# Nanobody variants against a DksA/TraR zinc finger protein

The surface covered by the nanobody was mostly helical, with leucines lying among charged lysines and glutamates. It belonged to a bacterial zinc finger DksA/TraR C4-type domain-containing protein. All structures and effects on binding described here came from a structure prediction model, not from laboratory measurement.

Target sequence: MDKKLTKTFIDSQKERLEKDLKKILQQIEDLKKDDPFSDPDHASDNAAVDTDVREQVGHDTIEAQIKDLNRKTNDIKAALGRIEKNKYGHCEKCGKVVPLARLKLIPEAQYCVACEAKLRQ

Starting nanobody: EVQLVESGGGLVQAGGSLRLSCAASGFTVSKAFMYWYRQAPGKQRVVVASIFSENLLVMSNSVKGRFTISRDNAKNTVYLQMNSLKPEDTAVYYCAREFYEGGEFYNHWGQGTQVTVSS

In silico complex, binder last:
């Protein structure tokens, strides 16, 4: 028998998810400041002409970090959407309740451990 | 049907202020991810500000301290207060609602409102 999560627990998870999302969005903004290609001259130039190897490596590294953070923001937004629809805490593949311990560690988790393992193959 | 209608744009001198409004219908702004974007001539659309709740709002670094995003839930309306305007703020400003469907994120867009800042 699957147990329903309490409203108090879901509300606390919502607060954690919102705090995490705000932090990650601010991290993305901070990374944009450090990107060598954020300079307006680079944005309007043919970057291949003015870019040295160090600037290109720095840009590629920041772009990869922002891409990873964007994936995290999407997972968090999807979890917040599940809370809004009263579907939080259920595996999106099999429908079973995601274990409480997993939700405490990963508030944005979409899948139970078994379904997560299958998706990794 | 979802609709977003921006208003409040115009021509203003540098250092001036404008307040943009985004009147929404077909959904509840207090339950949605709401954004202001801008698109300068020849540039891509970029996020200026976002709001989901009173505790979840983010301003881009280029407008922090000058612009403030807010909402009026009774009027189902999102605002962008724009102070200390600069010529580089010249753009079409768009209101957007982000939603999740079918495993993907999508936006509903308004028609946009022009802001022109003269030096």
């Amino acid at each position: 028998m699957d147990k329903k999560l309490t409203k108090t627990f879901i509300d606390s998870q919502k607060e954690r998810l919102e705090k995490d999302l705000k932090k990650i969005l601010q991290q993305i903004e901070d990374l944009k400041k450090d990107d060598p290609f954020s300079d307006p001259d680079h944005a309007s130039d043919n970057a291949a002409v003015d870019t040295d190897v160090r600037e290109q490596v720095g840009h590629d590294t920041i772009e990869a970090q922002i891409k990873d953070l964007n994936r995290k923001t999407n997972d968090i937004k999807a979890a917040l959407g599940r809370i809004e629809k009263n579907k939080y805490g259920h595996c999106e593949k099999c429908g079973k309740v995601v274990p409480l311990a997993r939700l405490k560690l990963i508030p944005e988790a979409q899948y139970c451990v078994a379904c997560e393992a299958k998706l990794r193959q | 049907e979802v609709q977003l209608v921006e208003s409040g744009g115009g021509l203003v001198q540098a250092g001036g202020s404008l307040r943009l409004s985004c009147a929404a219908s077909g959904f509840t702004v207090s339950k949605a991810f709401m954004y202001w974007y801008r698109q300068a001539p020849g540039k891509q659309r970029v996020v200026v500000a976002s709001i989901f709740s009173e505790n979840l709002l983010v301003m881009s670094n280029s407008v922090k301290g000058r612009f403030t995003i807010s909402r009026d839930n009774a009027k189902n309306t999102v605002y962008l207060q724009m102070n200390s305007l600069k010529p580089e703020d010249t753009a079409v400003y768009y209101c957007a609602r982000e939603f999740y469907e079918g495993g993907e994120f999508y936006n509903h867009w308004g028609q946009g409102t022009q802001v022109t800042v003269s030096s």

Residues are numbered sequentially along each chain, not by an antibody scheme. Each step made one mutation in the working design, the best variant up to that point, and was judged against it.

At the start, the binder's CDR1 loop met target Lys77, Leu80 and Glu84. CDR2 lay along target Glu18, Leu21, Lys22 and Leu25, CDR3 reached target Asn74 and Lys77, and the binder's framework residue Asn61 touched target Glu29 and Lys33.

## CDR2 along the Glu18 helix

Step 1. With Ser53Thr in CDR2, the complex was predicted to be about as stable as before. The serine had only grazed target Glu18, whereas threonine formed a hydrogen bond to it. Elsewhere, binder Asn61 lost its packing against target Lys33. The new bond brought no net advantage, and the working design kept Ser53.

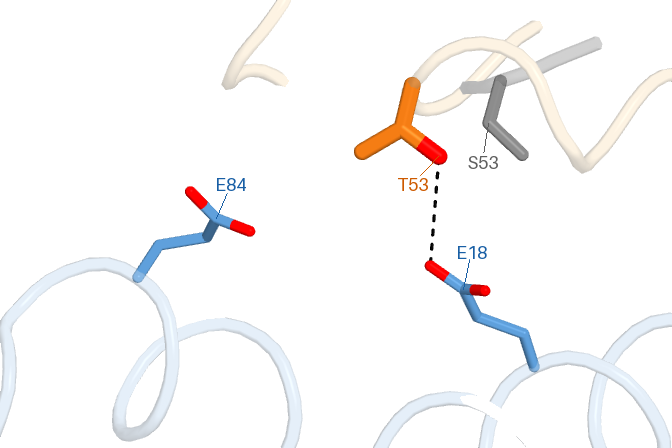
Ser53Thr beside target Glu18 and Glu84, with the old side chain in gray, the new one in orange and target residues in blue. Dashes in these pictures mark polar contacts in a single prediction; some don't hold up in repeat predictions, and the text doesn't count them.

Step 2. The Leu56His form of the binder was predicted to grip the target less tightly. This CDR2 leucine had rested against target Glu18, Leu21 and Lys22. The variant could not be placed reliably, so its contacts were unknown, but a polar ring plausibly made a poorer partner for a leucine and the carbon stems of two charged residues. Leu56 stayed.

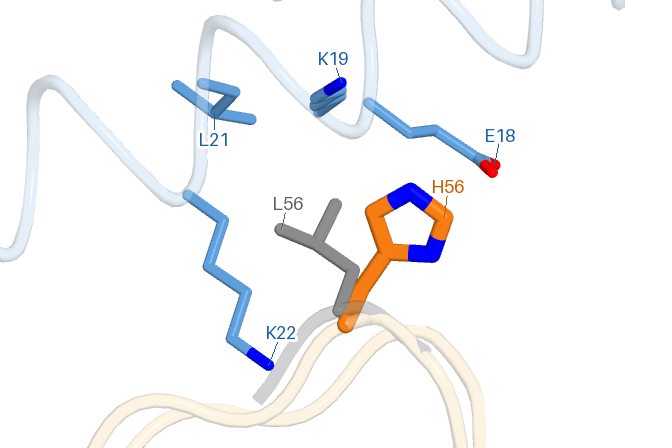
Leu56His laid onto the earlier design's pose, near target Glu18, Leu21 and Lys22.

## The CDR3 loop

Step 3. The computed outcome of Tyr100Arg was a more stable complex. Tyrosine had made only glancing contact with target Gln110. Arginine lay against target Ala78 and formed a salt bridge with Glu92 in a target loop. It also came close to the positive charge of target Arg82, a cost that the new contacts apparently outweighed. Tyr100Arg entered the working design.

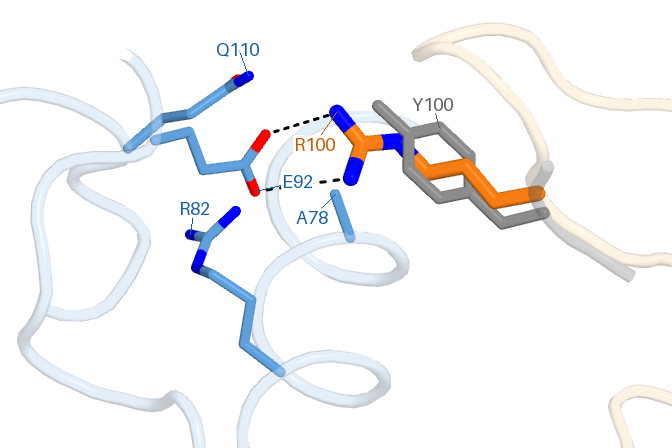
Tyr100Arg with target Ala78, Arg82, Glu92 and Gln110.

Step 4. With Gly102Asp, recognition of the target was expected to continue essentially unaltered. Neither glycine nor aspartate held a lasting contact with the target from this CDR3 position, so the added carboxylate had no evident partner. The mutation was not carried forward.

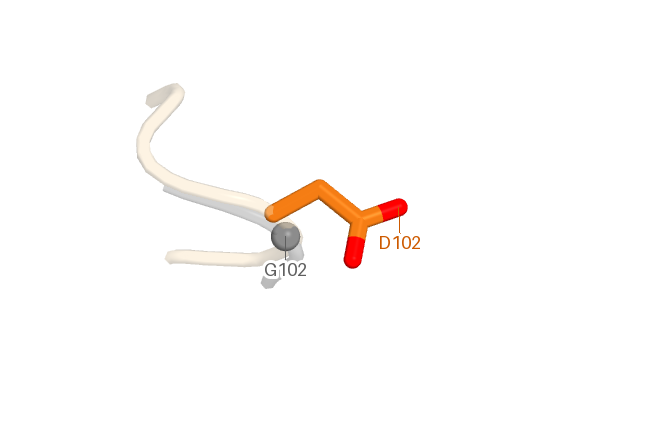
Gly102Asp, with no target residue close enough to be drawn.

## CDR2 and CDR1 across the helical face

Step 5. When Phe52Ile was introduced into the working design, predicted binding improved greatly. In CDR2, phenylalanine had touched target Leu21 and Leu25, and isoleucine kept only Leu21. However, binder Glu54 gained a salt bridge with target Lys14, and binder Asn61 gained a hydrogen bond to target Glu29. The smaller, branched side chain may have let its neighbours settle more favorably. The working design now carried Phe52Ile/Tyr100Arg.

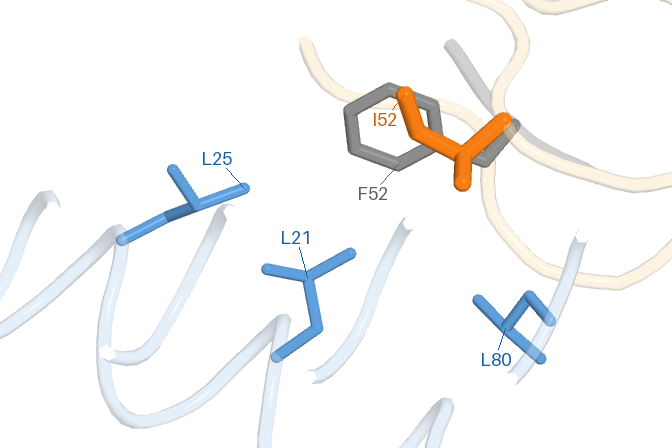
Phe52Ile with target Leu21, Leu25 and Leu80.

Step 6. Once the binder acquired Ile52Trp, the modelled complex was far less stable. Tryptophan left target Leu21 to lie against Glu18, Leu80 and Glu84, with a hydrogen bond to Glu18. Binder Phe33 picked up the Leu21 contact, but binder Ser53 lost the hydrogen bond it had by then formed with Glu18, and binder Glu54 lost its bridge to target Lys14. The bulky ring seemed to make its contacts at the expense of the loop around it. Ile52 was retained.

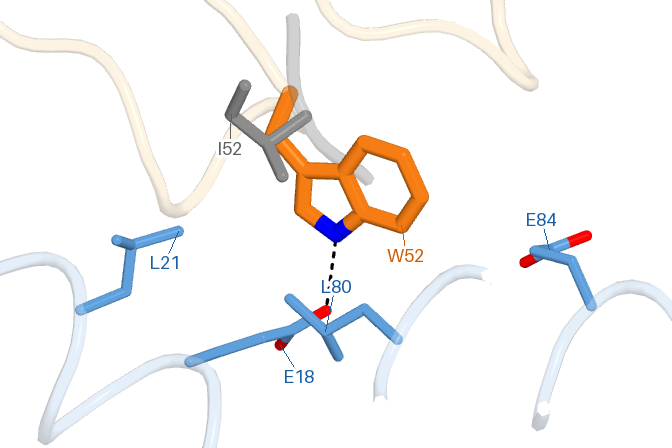
Ile52Trp among target Glu18, Leu21, Leu80 and Glu84.

Step 7. The Tyr35Glu variant was predicted to hold the target far less tightly and was set aside. This CDR1 tyrosine, hydrogen-bonded to target Lys77 in the starting design, now only brushed it. Glutamate found no steady partner despite the nearby positive charge. So small a change in contacts did not explain the size of the loss, though the ring may have supported neighbouring binder side chains.

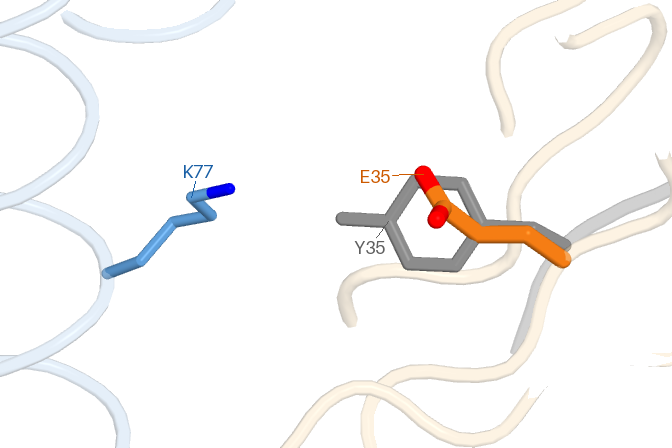
Tyr35Glu near target Lys77.

Step 8. Ile52Tyr strongly destabilized the computed complex. Tyrosine gave up target Leu21, leaned on target Glu18 and Leu80, and hydrogen-bonded to Glu84. As with tryptophan, binder Phe33 took up Leu21, binder Asn61 rearranged its bonding to target Glu29, and the bridge from binder Glu54 to target Lys14 disappeared. Aromatic rings appeared to fit this position poorly, and Ile52 remained.

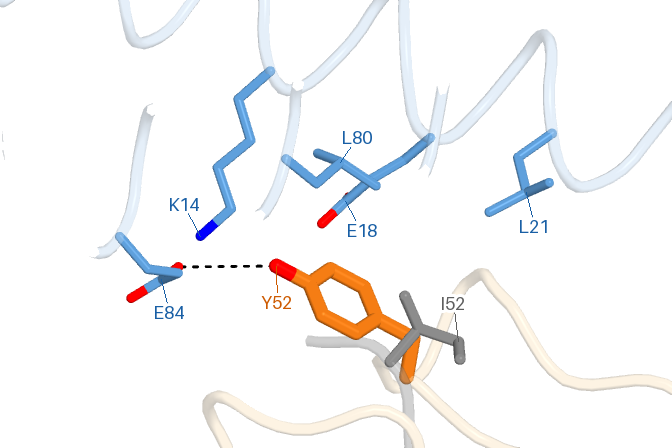
Ile52Tyr with target Lys14, Glu18, Leu21, Leu80 and Glu84.

Step 9. After Val58Ile, predicted recognition of the target stayed about the same. This CDR2 valine had sat against target Leu25, which isoleucine only skimmed despite its extra carbon. Binder Asn61 switched to a backbone hydrogen bond with target Glu29. The position seemed to accept either branched hydrophobic residue, and the working design kept Val58.

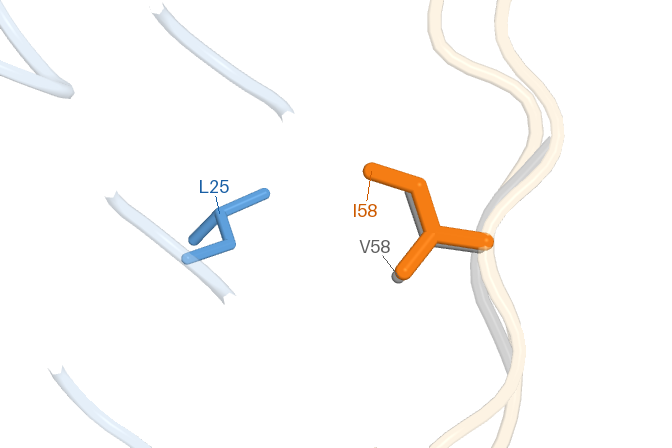
Val58Ile beside target Leu25.

Step 10. When Tyr35Pro was placed in the working design, modelled binding declined sharply. The faint contact with target Lys77 vanished, and CDR2 rearranged. Binder Ile52 and Leu57 gained contacts with target Lys22, while binder Ser53, Glu54 and Leu56 lost their links to target Glu18, Lys14 and Leu21, respectively. Proline may have distorted the strand, although the similar result with glutamate suggested that losing the tyrosine itself mattered. Tyr35 stayed.

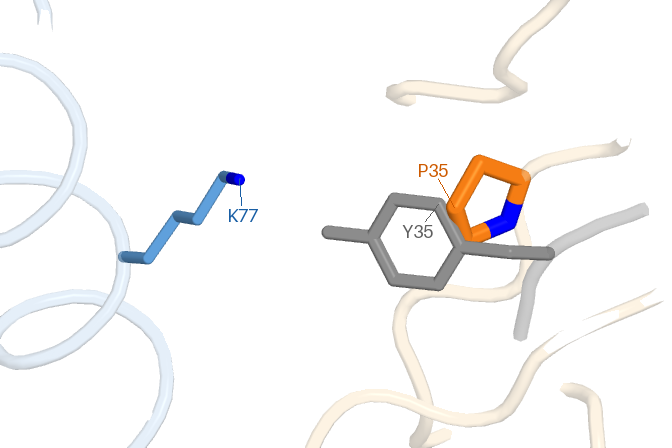
Tyr35Pro near target Lys77.

Step 11. The Leu56Arg form was expected to grip the target far less tightly. Leucine had covered target Leu21 and Lys22, and the model found no dependable placement for the arginine variant. Replacing a nonpolar contact with a positive charge beside a lysine was a likely cause, though no contacts were available to confirm it. Leu56 was kept.

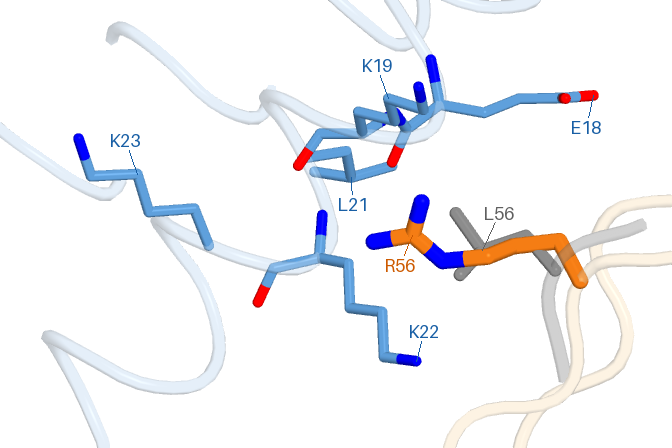
Leu56Arg laid onto the earlier design's pose, near target Glu18, Lys19, Leu21, Lys22 and Lys23.

## The Lys77 and Leu21 patches

Step 12. The predicted outcome of Phe105Asn was a much less stable complex. The CDR3 ring had spread across target Asn74, Lys77 and Ala78, whereas asparagine offered only a hydrogen bond to Asn74. Among other shifts, binder Glu54 lost its bridge to target Lys14 and binder Lys64 gained a hydrogen bond to target Gln26. The new polar contacts apparently could not replace broad packing, and Phe105 remained.

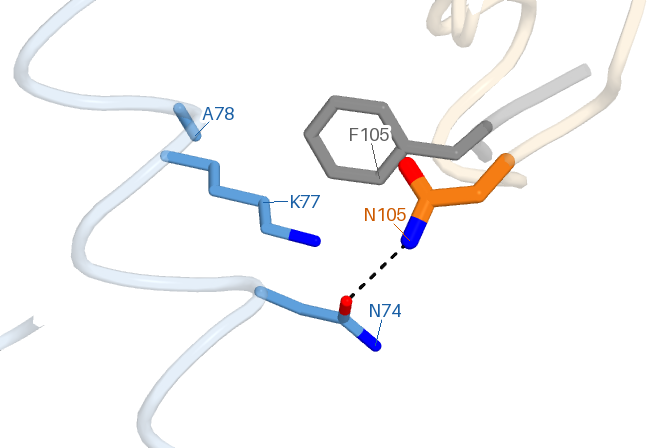
Phe105Asn with target Asn74, Lys77 and Ala78.

Step 13. With the reversion Arg100Tyr, computed recognition deteriorated severely. Tyrosine still lay against target Ala78, and it made a hydrogen bond to target Gln110 and a backbone hydrogen bond to target Lys85. The salt bridge to target Glu92 was gone, as was the one between binder Glu54 and target Lys14. Together with step 3, this pointed to the value of a charge pair at position 100. Arg100 was retained.

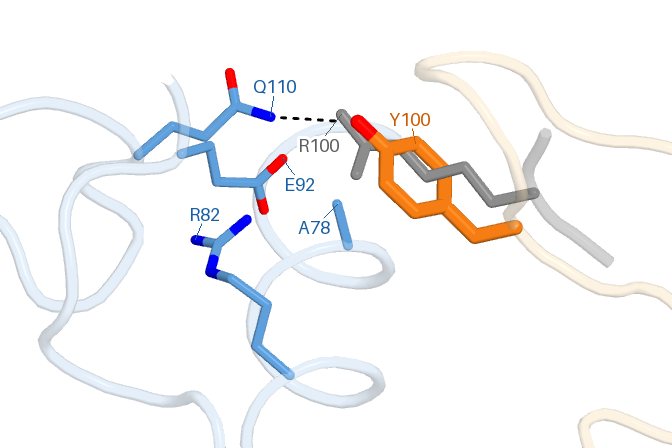
Arg100Tyr with target Ala78, Arg82, Glu92 and Gln110.

Step 14. On introduction of Ile52Met, predicted binding fell steeply. Methionine kept target Leu21 and added Leu25, as the original phenylalanine had done, but binder Glu54 again lost target Lys14. Every alternative to isoleucine tried here lacked that bridge. Hydrophobicity alone therefore seemed insufficient, and a compact, beta-branched shape was the likelier requirement. Ile52 stayed.

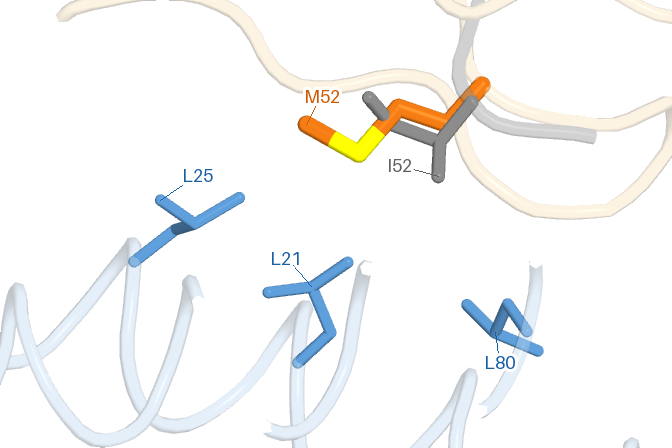
Ile52Met with target Leu21, Leu25 and Leu80.

Step 15. With Phe33Glu in CDR1, the complex was predicted to be far less stable. The phenylalanine had lain against target Lys77. Glutamate could in principle pair with that lysine, but the variant gave no trustworthy binding pose. The ring probably served as a cover for the lysine's carbon chain, while binder Glu98 already supplied a partner for its charge. Phe33 was kept.

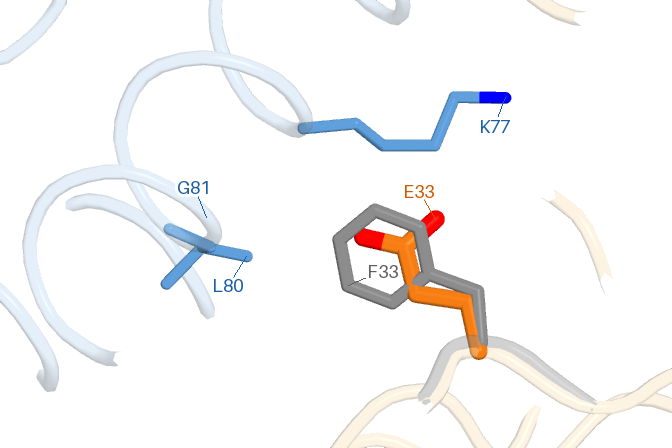
Phe33Glu laid onto the earlier design's pose, near target Lys77, Leu80 and Gly81.

Step 16. The Arg100Glu binder was modelled as gripping the target less tightly. Glutamate scarcely reached target Ala78 and could not pair with target Glu92. Reversing the charge removed the like-charge approach to target Arg82, yet no salt bridge to that residue formed. Glu92 thus appeared to be the partner available from this position, and Arg100 remained.

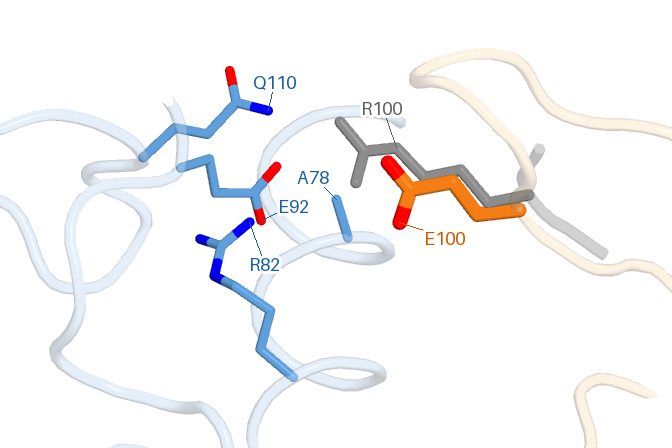
Arg100Glu with target Ala78, Arg82, Glu92 and Gln110.

Step 17. Leu56Lys greatly destabilized the predicted complex and was not adopted. It removed the leucine that had rested on target Leu21 and Lys22, and once more the variant could not be positioned with confidence. Histidine, arginine and lysine had all fared worse here, the two positively charged residues by a wide margin, consistent with a need for a nonpolar side chain.

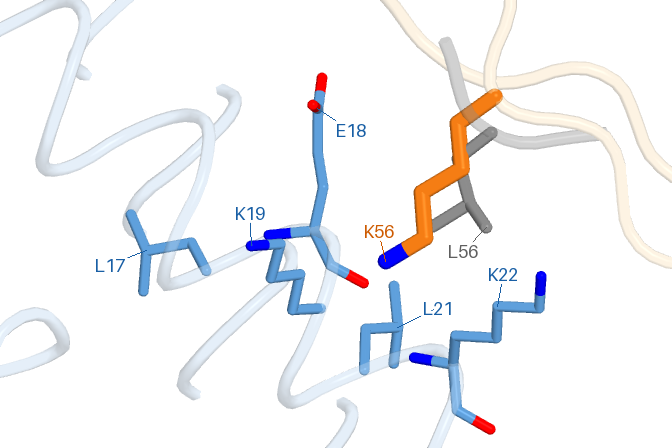
Leu56Lys laid onto the earlier design's pose, near target Glu18, Lys19, Leu21 and Lys22.

Step 18. With Phe105Ile, recognition was expected to deteriorate sharply. Isoleucine held on to target Asn74 but not to Lys77 or Ala78. Binder Arg100 also lost its bridge to target Glu92 and its proximity to target Arg82. Since both a polar and an aliphatic replacement had fallen short, the breadth of the ring seemed important. Phe105 stayed.

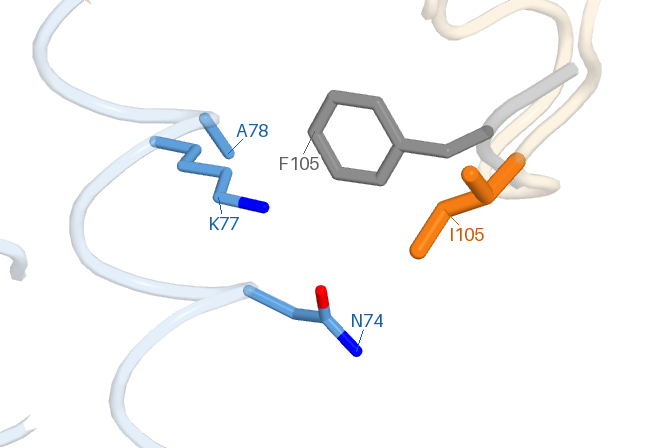
Phe105Ile with target Asn74, Lys77 and Ala78.

Step 19. When Ser53Thr was introduced into the Phe52Ile/Tyr100Arg working design, predicted binding improved. Threonine preserved the serine's hydrogen bond to target Glu18 and added packing against target Lys14, Glu18 and Leu80. In the binder's framework, Lys64 gained a hydrogen bond to target Gln26. The same mutation had been neutral in step 1, so the intervening changes, perhaps the neighbouring Ile52, may have positioned the loop to use the extra methyl group. Ser53Thr was carried forward.

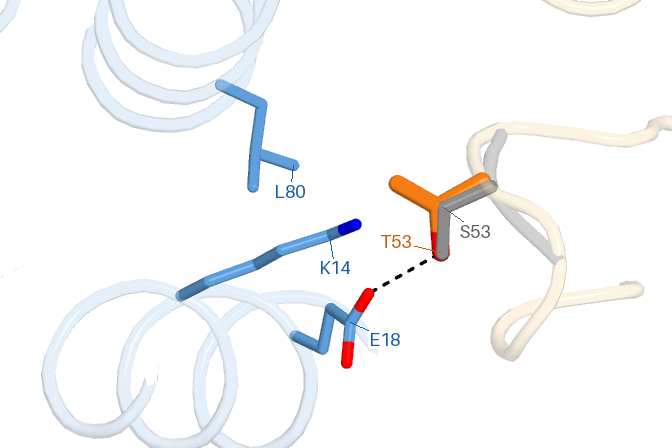
Ser53Thr with target Lys14, Glu18 and Leu80.

## The whole interface

The best design of the series carried Phe52Ile/Ser53Thr/Tyr100Arg. It ranked far above the starting nanobody in predicted binding, and its interface was modelled with confidence.

Its sequence: EVQLVESGGGLVQAGGSLRLSCAASGFTVSKAFMYWYRQAPGKQRVVVASIITENLLVMSNSVKGRFTISRDNAKNTVYLQMNSLKPEDTAVYYCAREFREGGEFYNHWGQGTQVTVSS

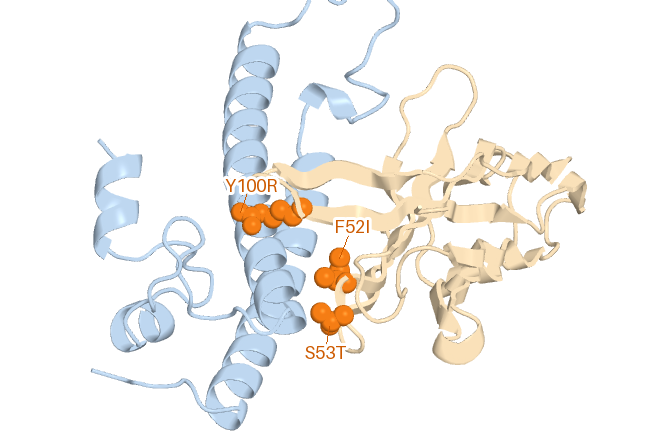
The whole final complex, with the target in pale blue, the binder in pale orange and the side chains that differ from the start as orange spheres.

Along the target helix bearing Leu21, the predictions favored compact, largely nonpolar side chains in CDR2. Binder position 52 did best as isoleucine against Leu21, and position 56 as leucine across Glu18, Leu21 and Lys22. Position 58 accepted valine or isoleucine near Leu25. With the other two mutations present, threonine at 53 combined packing with a hydrogen bond to target Glu18. Binder Glu54 paired with target Lys14, although it was never itself mutated.

Around target Lys77, the predictions favored aromatic rings at binder positions 33 and 105, alongside the salt bridge from binder Glu98, which was also untested. They favored tyrosine at 35 despite its slight direct contact, and at 100 an arginine able to lie over target Ala78 and reach Glu92.

The changes to avoid, by these predictions, were aromatic residues or methionine at binder position 52, polar or basic residues at 56, glutamate at 33, 35 or 100, proline at 35, tyrosine at 100, and smaller side chains at 105. Extra contacts at a mutated residue were a poor guide on their own, since the preferred side chains were generally those that also left the rest of the interface engaged.